Scientist: A phenylalanine on a loop marks this site on the peptide methionine sulfoxide reductase MsrB. The target sequence is: MLKKDKSELTDIEYIVTQENGTEPPFMNEYWNHFAKGIYVDKISGKPLFTSEEKFHSECGWPSFSKALDDDEIIELVDKSFGMLRTEVRSEESNSHLGHVFNDGPKESGGLRYCINSAAIQFIPYEKLEELGYGDLISHFDK

Our 65-residue, three-helix minibinder starts as: MTEEEKKALLKLLILIYKKMREQGVDPENEEQYKEVFKEAIKEFQKHNPDYEFTYKIIEAFFLNA

Here is the predicted structure of the unmutated complex.
């Protein structure tokens, strides 16, 4: 699994993952990225989301209808900045990921995981085996 | 927004978060984080006179999750 030391994080990656920050909408790496593959925790390398659950939401951040494994996601009440939201964090790294909302596609369960690109790393389908994620190749079988 | 404007806005947002860290701002405390927003915009504008970012632009980023 890919791993990254906290000392290797860019300013925005540190602000997002360690200080619960939100990167700008429409100005982040994956908001309009729909290549086949997975999205892993930037720090731990733990798989969190896949391209199969990614959808266009017009919010300006990568949006997913569900996580790969609900046990890898922690949900907390967030009252910051005058809002009431449900924060989502990675269980493994305790990194801030973003928030989950109830306005997602009804046909996919009604949820929208709105995730900061700075908290995740895309792994192309073609590199899953090479990078130690070969057990997830079958997730894309039809 | 141009690519240069996007980069400038990112720098301003990073400045805001760094000031919040340095001052121990509670993001649930409206008076504290709004003061940091105003302070950061003023400091940013001093060094980046070609850009005019307002409190409303910053507020939109924090309030439109």
């Amino acid at each position: 699994m890919l791993k990254k030391d906290k000392s290797e994080l860019t300013d925005i990656e540190y602000i997002v993952t360690q200080e619960n920050g939100t990167e700008p909408p429409f100005m982040n790496e994956y908001w309009n990225h729909f290549a086949k593959g997975i999205y892993v925790d930037k720090i731990s390398g733990k798989p969190l989301f896949t391209s199969e659950e990614k959808f266009h939401s017009e919010c300006g951040w990568p949006s997913f209808s569900k996580a790969l494994d609900d046990d890898e996601i922690i949900e907390l009440v967030d009252k910051s900045f005058g809002m009431l939201r449900t924060e989502v964090r990675s269980e493994e790294s305790n990194s801030h990921l973003g928030h989950v909302f109830n306005d997602g596609p009804k046909e996919s369960g009604g949820l929208r995981y709105c995730i900061n690109s700075a908290a995740i790393q895309f792994i192309p389908y073609e590199k899953l085996e090479e990078l130690g994620y070969g057990d997830l190749i079958s997730h894309f079988d039809k | 927004m141009t690519e240069e404007e996007k980069k400038a806005l990112l720098k301003l947002l990073i400045l805001i978060y760094k000031k919040m860290r340095e001052q121990g701002v509670d993001p649930e405390n409206e008076e504290q984080y709004k003061e940091v927003f105003k302070e950061a915009i003023k400091e940013f504008q001093k060094h980046n006179p070609d850009y005019e970012f307002t409190y409303k632009i910053i507020e939109a980023f924090f309030l439109n999750a």

Colleague: That phenylalanine is the target's F81. Every structure and outcome we discuss is a model's prediction, plausible but unverified by measurement.

Scientist: The first trial puts Y17->W, Y33->A and L63->V into the binder. Y17, on helix 1, lies against target I15 and G21 and hydrogen-bonds to the T22 backbone. Y33, on helix 2, meets target F81 and G82, while L63, on helix 3, grazes F81 and M83. Keep, cut, or indifferent?

Colleague: Cut; predicted binding worsens, and the binder has no reliable placement. Tryptophan may be too bulky beside target I15, but any of the three substitutions could contribute.

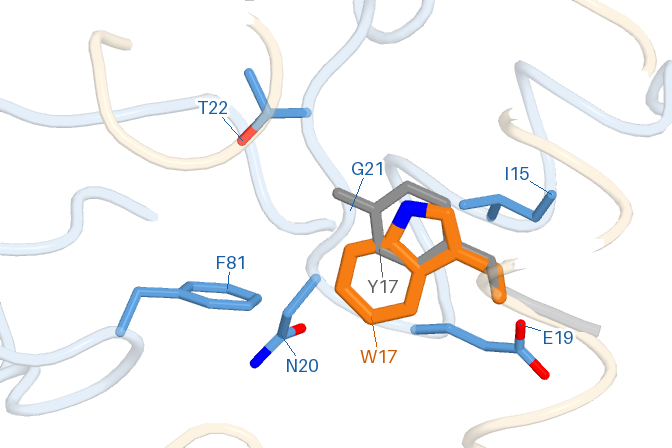
Binder Y17->W, with the old side chain gray, the new one orange, and target residues including I15, G21 and T22 blue. Each close-up shows one of several predicted models, with close polar atoms joined by dashes; some don't hold up in repeat predictions, and the text doesn't count them.

Scientist: What happens if we go with I14->Y, Y33->I and F62->M? I14 rests on target D11 and I15, and the other two on target F81.

Colleague: Predicted binding gets much weaker, with no dependable bound structure. Perhaps a tyrosine ring fits poorly against the target's helix, though two contacts with F81 change as well.

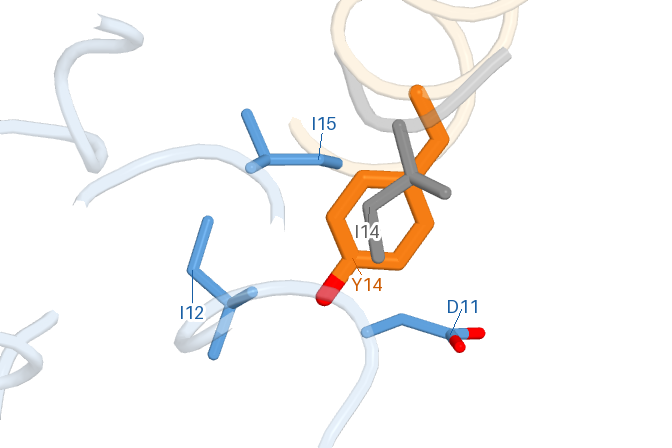
Binder I14->Y beside target D11, I12 and I15.

Scientist: True or false: Y17->S with P27->S would cost some predicted binding. Y17 covers target I15 and G21. P27, in the loop after helix 1, touches target S80 and F81 and shares a backbone hydrogen bond with F81.

Colleague: True, binding is predicted to drop, and the docking becomes uncertain. Two small polar serines probably offer too little nonpolar surface.

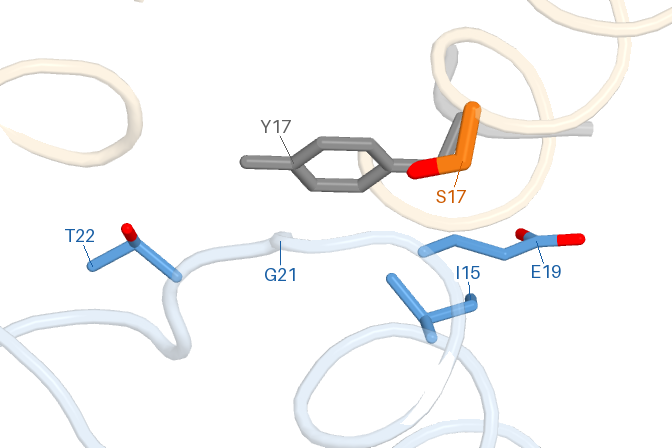
Binder Y17->S near target I15, E19, G21 and T22.

Scientist: Any benefit from I14->T and A65->G? I14 sits against target D11 and I15, and the terminal A65 just brushes target W61, R85 and F101.

Colleague: None. The pair is a predicted liability, leaving no trustworthy contacts to read. Both substitutions remove nonpolar carbon, which may loosen the packing.

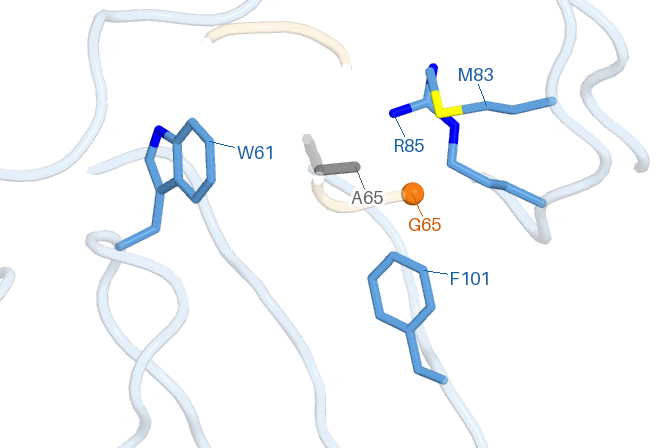
Binder A65->G near target W61, R85 and F101.

Scientist: Give me a call on P27->K, Y33->A and F62->I. All three old side chains touch target F81.

Colleague: Indifferent; predicted binding is flat, so the starting sequence remains the working design. All three replacements still touch F81. K27 adds hydrogen bonds to the target backbone at E19 and N20, and the backbones of binder I62 and A65 bond to target R85 and H99, respectively. These gains may offset the loss of two aromatic rings.

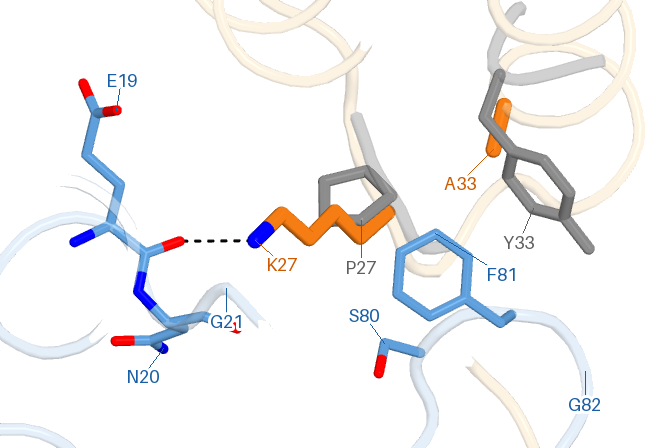
Binder P27->K and Y33->A with target E19, N20, S80 and F81.

Scientist: What happens with P27->L and A65->N? The proline lies on target S80 and F81, and the alanine hardly reaches target W61.

Colleague: Predicted binding improves, and this becomes the working design. L27 retains the packing and backbone bond with target F81. N65 settles against target T22 and W61, hydrogen-bonds to N116, and bonds through its backbone to H99. An amide can both donate and accept hydrogen bonds, so it plausibly anchors the tail, though the leucine may help too.

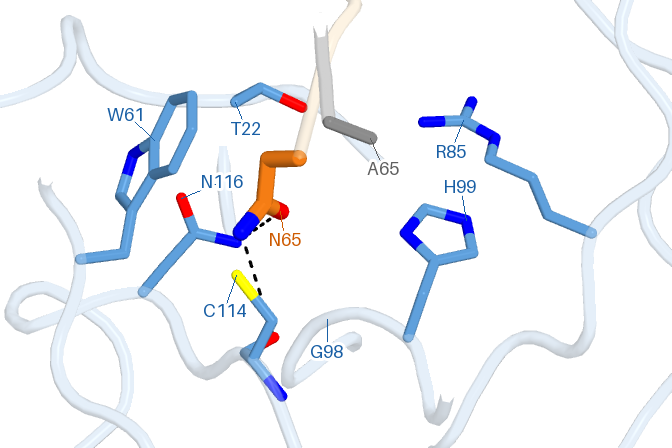
Binder A65->N among target T22, W61, H99 and N116.

Scientist: True or false: Y17->S, L63->M and N65->Y would cost predicted binding. Y17 meets target I15, G21 and T22, L63 now lies on target F81 and M83, and N65 holds the contacts you just described.

Colleague: True, and the predicted loss is large, with no clear bound arrangement. Serine probably leaves target I15 uncovered, and tyrosine may be too large for the asparagine's niche.

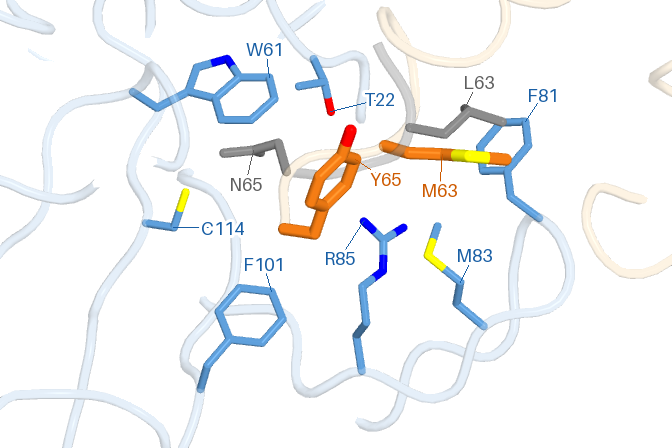
Binder N65->Y and L63->M near target T22, W61, F81 and M83.

Scientist: Any benefit from K6->G, Y17->F and F62->I? K6 touches target M27, Y17 bonds to the target's T22 backbone, and F62 now leans on T22.

Colleague: Yes, a large predicted benefit, and all three enter the working design. F17 gives up the hydrogen bond but spans target I15, G21 and F81. I62 meets F81 and makes a backbone bond to target R85. G6 makes little contact, while binder L9 and L13 pick up target P24 and E23, respectively. A ring without a hydroxyl may suit this nonpolar spot better, but the trial cannot apportion the credit.

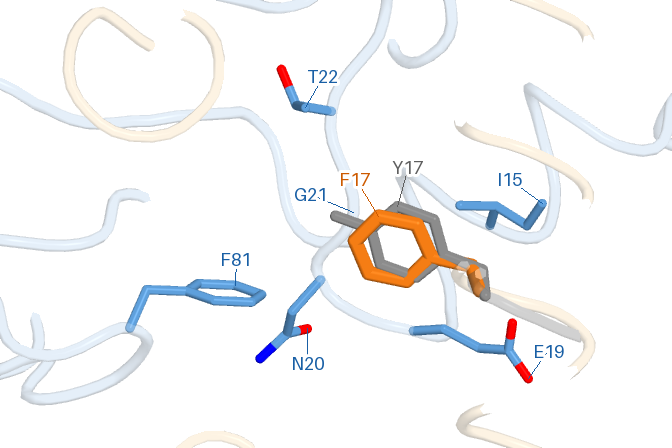
Binder Y17->F with target I15, G21, T22 and F81.

Scientist: Keep, cut, or indifferent on K7->W, I14->Y and F17->W? K7 skims target M27, I14 contacts target D11 and I15, and F17 spans I15, G21 and F81.

Colleague: Cut; predicted binding worsens sharply, and the binder's position is unresolved. Tyrosine at 14 and tryptophan at 17 each appear in earlier losses, suggesting limited room along this face of helix 1.

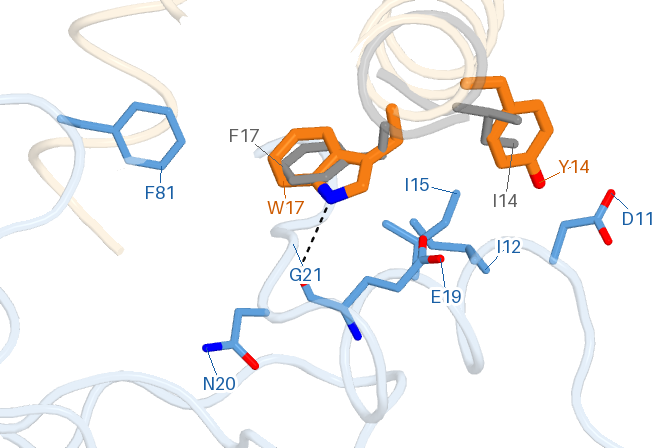
Binder F17->W and I14->Y facing target D11, I15, G21 and F81.

Scientist: What happens with M1->L, L10->S and N65->Q? M1 touches target P25, L10 bridges target I12 and P24, and N65 hydrogen-bonds to target T22, H99 and N116.

Colleague: Predicted binding gets much weaker. Q65 preserves those bonds and L1 shifts to target M27, but S10 loses I12, and the salt bridge from binder K18 to target D11 disappears. I suspect that helix 1 sits less securely without its leucine.

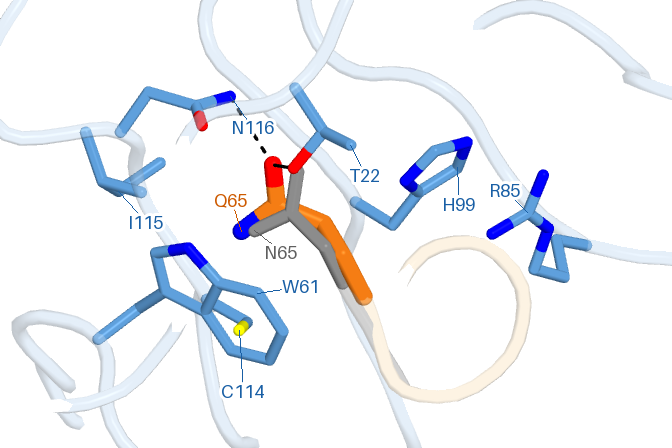
Binder N65->Q among target T22, W61, H99 and N116.

Scientist: True or false: G6->T, L10->G and L63->Q would cost predicted binding. G6 scarcely meets target P24 and M27, L10 covers target I12 and P24, and L63 rests on target M83.

Colleague: True, a great deal is predicted to go. T6 makes little contact and Q63 still meets M83, but G10 only grazes P24, and binder L9, L13 and I14 each lose a contact. Removing L10 is again the suspect, and glycine may also destabilize the helix.

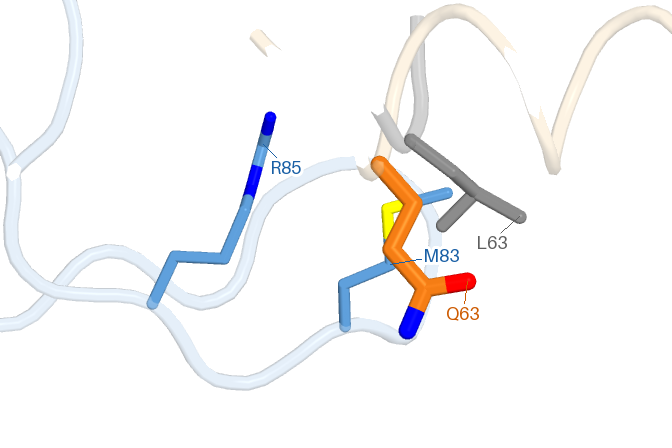
Binder L63->Q beside target M83 and R85.

Scientist: Any benefit from F17->M, E28->D and F61->G? F17 sits among target I15, G21 and F81, the loop residue E28 touches target K79, and F61 covers target P25.

Colleague: None. They are a serious predicted liability, and no convincing complex emerges. Flexible methionine may be a poor replacement for a flat ring, and glycine offers P25 no side chain.

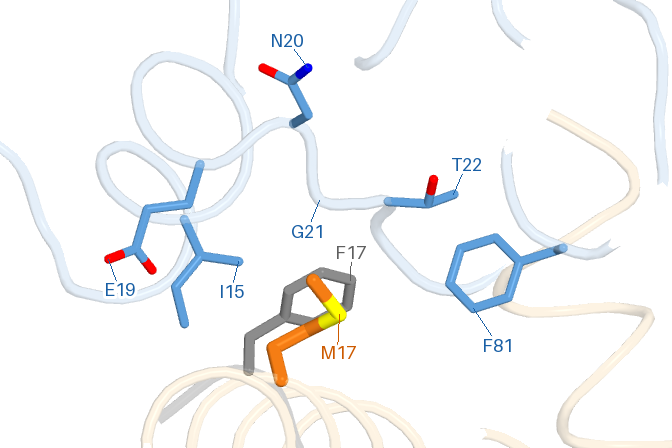
Binder F17->M near target I15, G21 and F81.

Scientist: Give me a call on L13->M and R21->M. L13 lies along target T22, E23 and P24, and R21 forms a salt bridge with target E19.

Colleague: Cut; modelled binding is far worse. M13 only brushes T22, and M21 touches E19 but cannot pair with its charge. Both the lost packing and the lost salt bridge could matter.

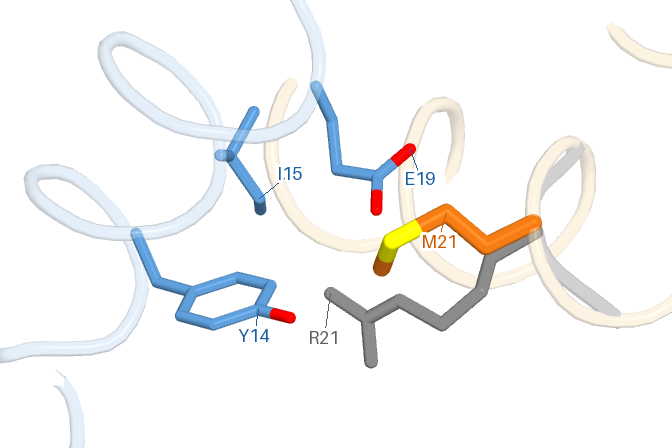
Binder R21->M facing target Y14, I15 and E19.

Scientist: What happens with L63->V and N64->S? At the end of helix 3, these touch target M83 and W61, respectively.

Colleague: Predicted binding improves, so both join the working design. Each keeps its partner, and V63 adds a backbone hydrogen bond to target R85. Binder I14 also gains target I12, although binder Y33 and N65 each lose a hydrogen bond. Smaller side chains may let the helix end approach more closely.

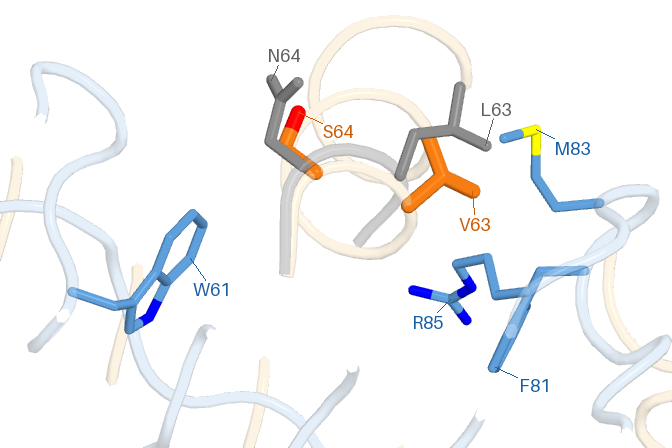
Binder L63->V and N64->S with target W61, M83 and R85.

Scientist: True or false: E3->I and F37->W would cost predicted binding. E3 is at the fringe of target M27, and F37, on helix 2, presses on target F81.

Colleague: True, the predicted cost is heavy. I3 stays peripheral and W37 still meets F81, while binder M1 and K7 lose target P25 and M27. The larger ring might shift the binder, but the contacts don't explain so large a drop.

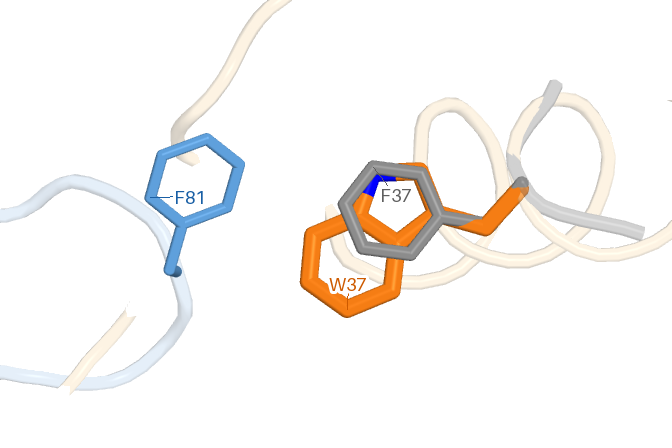
Binder F37->W beside target F81.

Scientist: Any benefit from L27->K and Y33->A? Both old residues contact target F81, and Y33 bonds to the target's G82 backbone.

Colleague: No predicted benefit, no harm, and the working design stands. Both replacements touch F81, and K27 again reaches the target backbone at E19 and N20, perhaps compensating for the missing tyrosine.

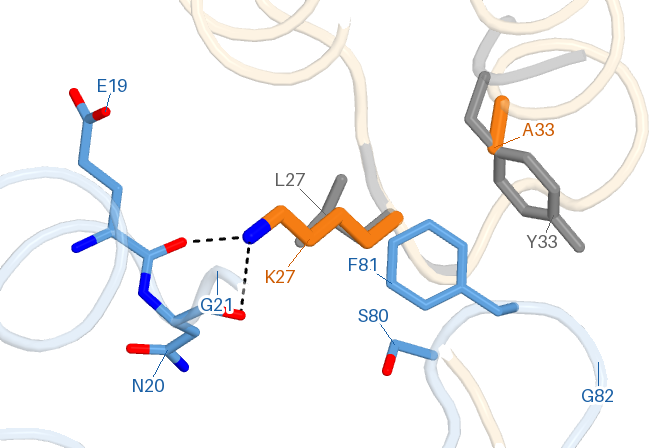
Binder L27->K and Y33->A with target E19, N20, F81 and G82.

Scientist: Keep, cut, or indifferent on L13->H and F17->Y? L13 rests on target E23 and P24, and F17 on target I15, G21 and F81.

Colleague: Cut; predicted binding worsens. Both new residues hydrogen-bond to the target's T22 backbone, but H13 loses E23 and Y17 loses F81. Polar groups must shed water to enter an interface, and these bonds may not repay that cost and the lost packing.

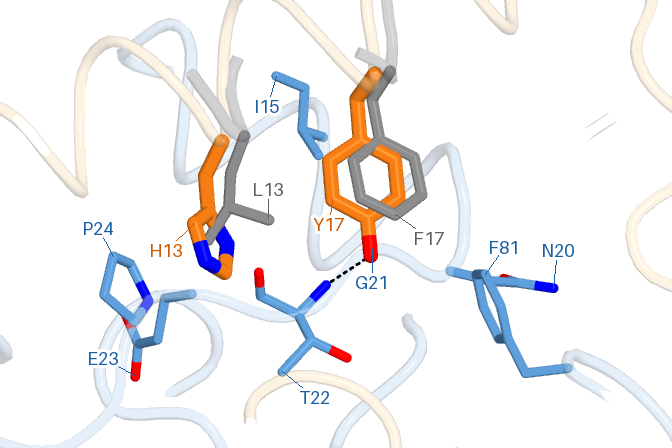
Binder F17->Y and L13->H near target I15, T22, P24 and F81.

Scientist: What happens with L9->H and N65->M? L9 touches target P24, while N65 lies on target T22 and W61 and bonds to H99 and N116.

Colleague: Binding is expected to weaken. H9 has no lasting contact, and binder L13 loses target E23 and P24. M65 spreads onto target G98, C114 and I115 but lacks the hydrogen bonds. Its broader packing apparently cannot cover the combined losses.

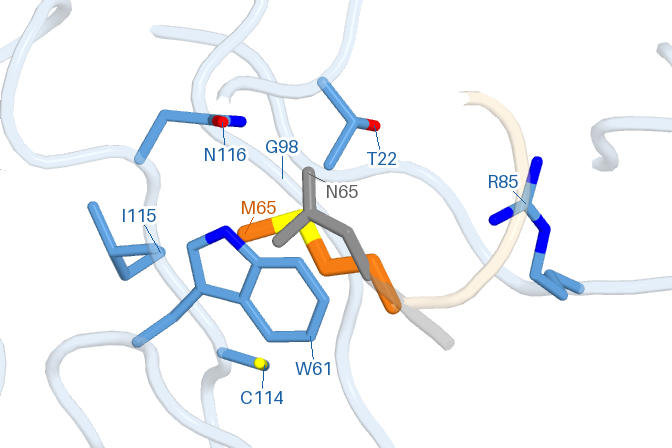
Binder N65->M among target T22, W61, C114 and N116.

Scientist: True or false: E28->K, F37->M and F61->V would cost predicted binding. The old residues touch target K79, F81 and P25, respectively.

Colleague: False; it gains predicted binding, and all three are carried forward. Each keeps the same partner, while binder M1 and M20 lose target P25 and F81. Smaller side chains at 37 and 61 may fit more easily, but the contacts don't explain the gain, especially with a lysine now beside target K79.

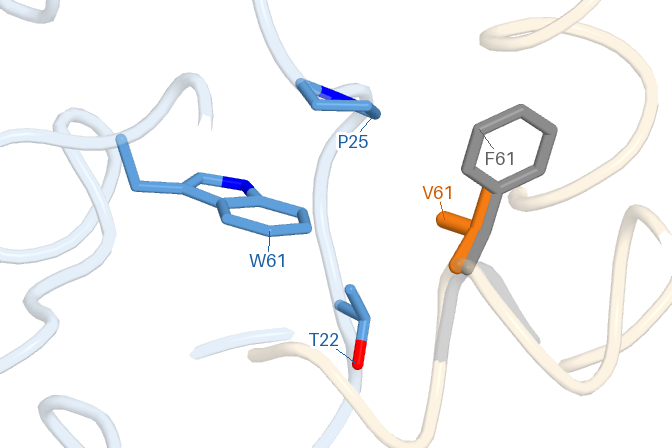
Binder F61->V near target T22, P25 and W61.

Scientist: Which design comes out best overall?

Colleague: That one, with a confidently modelled interface and far better predicted binding than the start. It carries K6->G, Y17->F, P27->L, E28->K, F37->M, F61->V, F62->I, L63->V, N64->S and A65->N. Its sequence is: MTEEEGKALLKLLILIFKKMREQGVDLKNEEQYKEVMKEAIKEFQKHNPDYEFTYKIIEAVIVSN

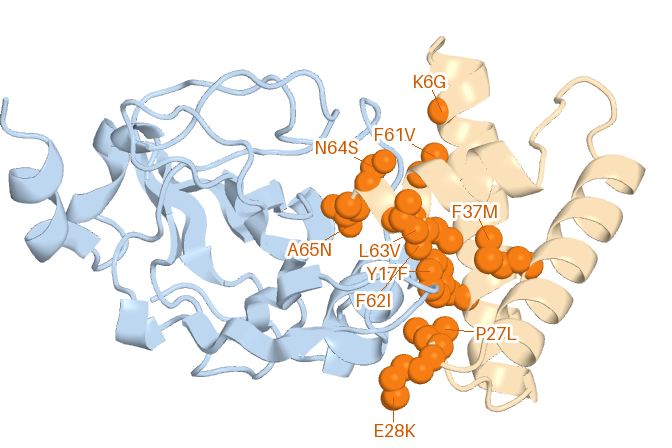
The whole final complex, with the target pale blue, the binder pale orange, and side chains that differ from the start as orange spheres.

Scientist: So what does this target want from a binder?

Colleague: The substitutions come in groups, so preferences at single positions are inferences. The predictions favor a nonpolar face on helix 1, with leucines at 9, 10 and 13 around target P24, isoleucine at 14 against target I15, and phenylalanine at 17 reaching from I15 to F81. Alongside it, binder K18 and R21 supply positive charges for target D11 and E19.

Around target F81, they favor a backbone hydrogen bond from binder position 27 and medium-sized nonpolar side chains at 27, 37 and 62. Binder Y33 can give way to alanine, at least with lysine at 27. At the far end, they favor compact residues at 61, 63 and 64, backbone bonds to target R85, and asparagine at 65 for target H99 and N116.

They argue against tryptophan at binder positions 17 or 37, tyrosine at 14, shrinking L10, removing the charge at 21, and trading the nonpolar packing of helix 1 for extra hydrogen bonds.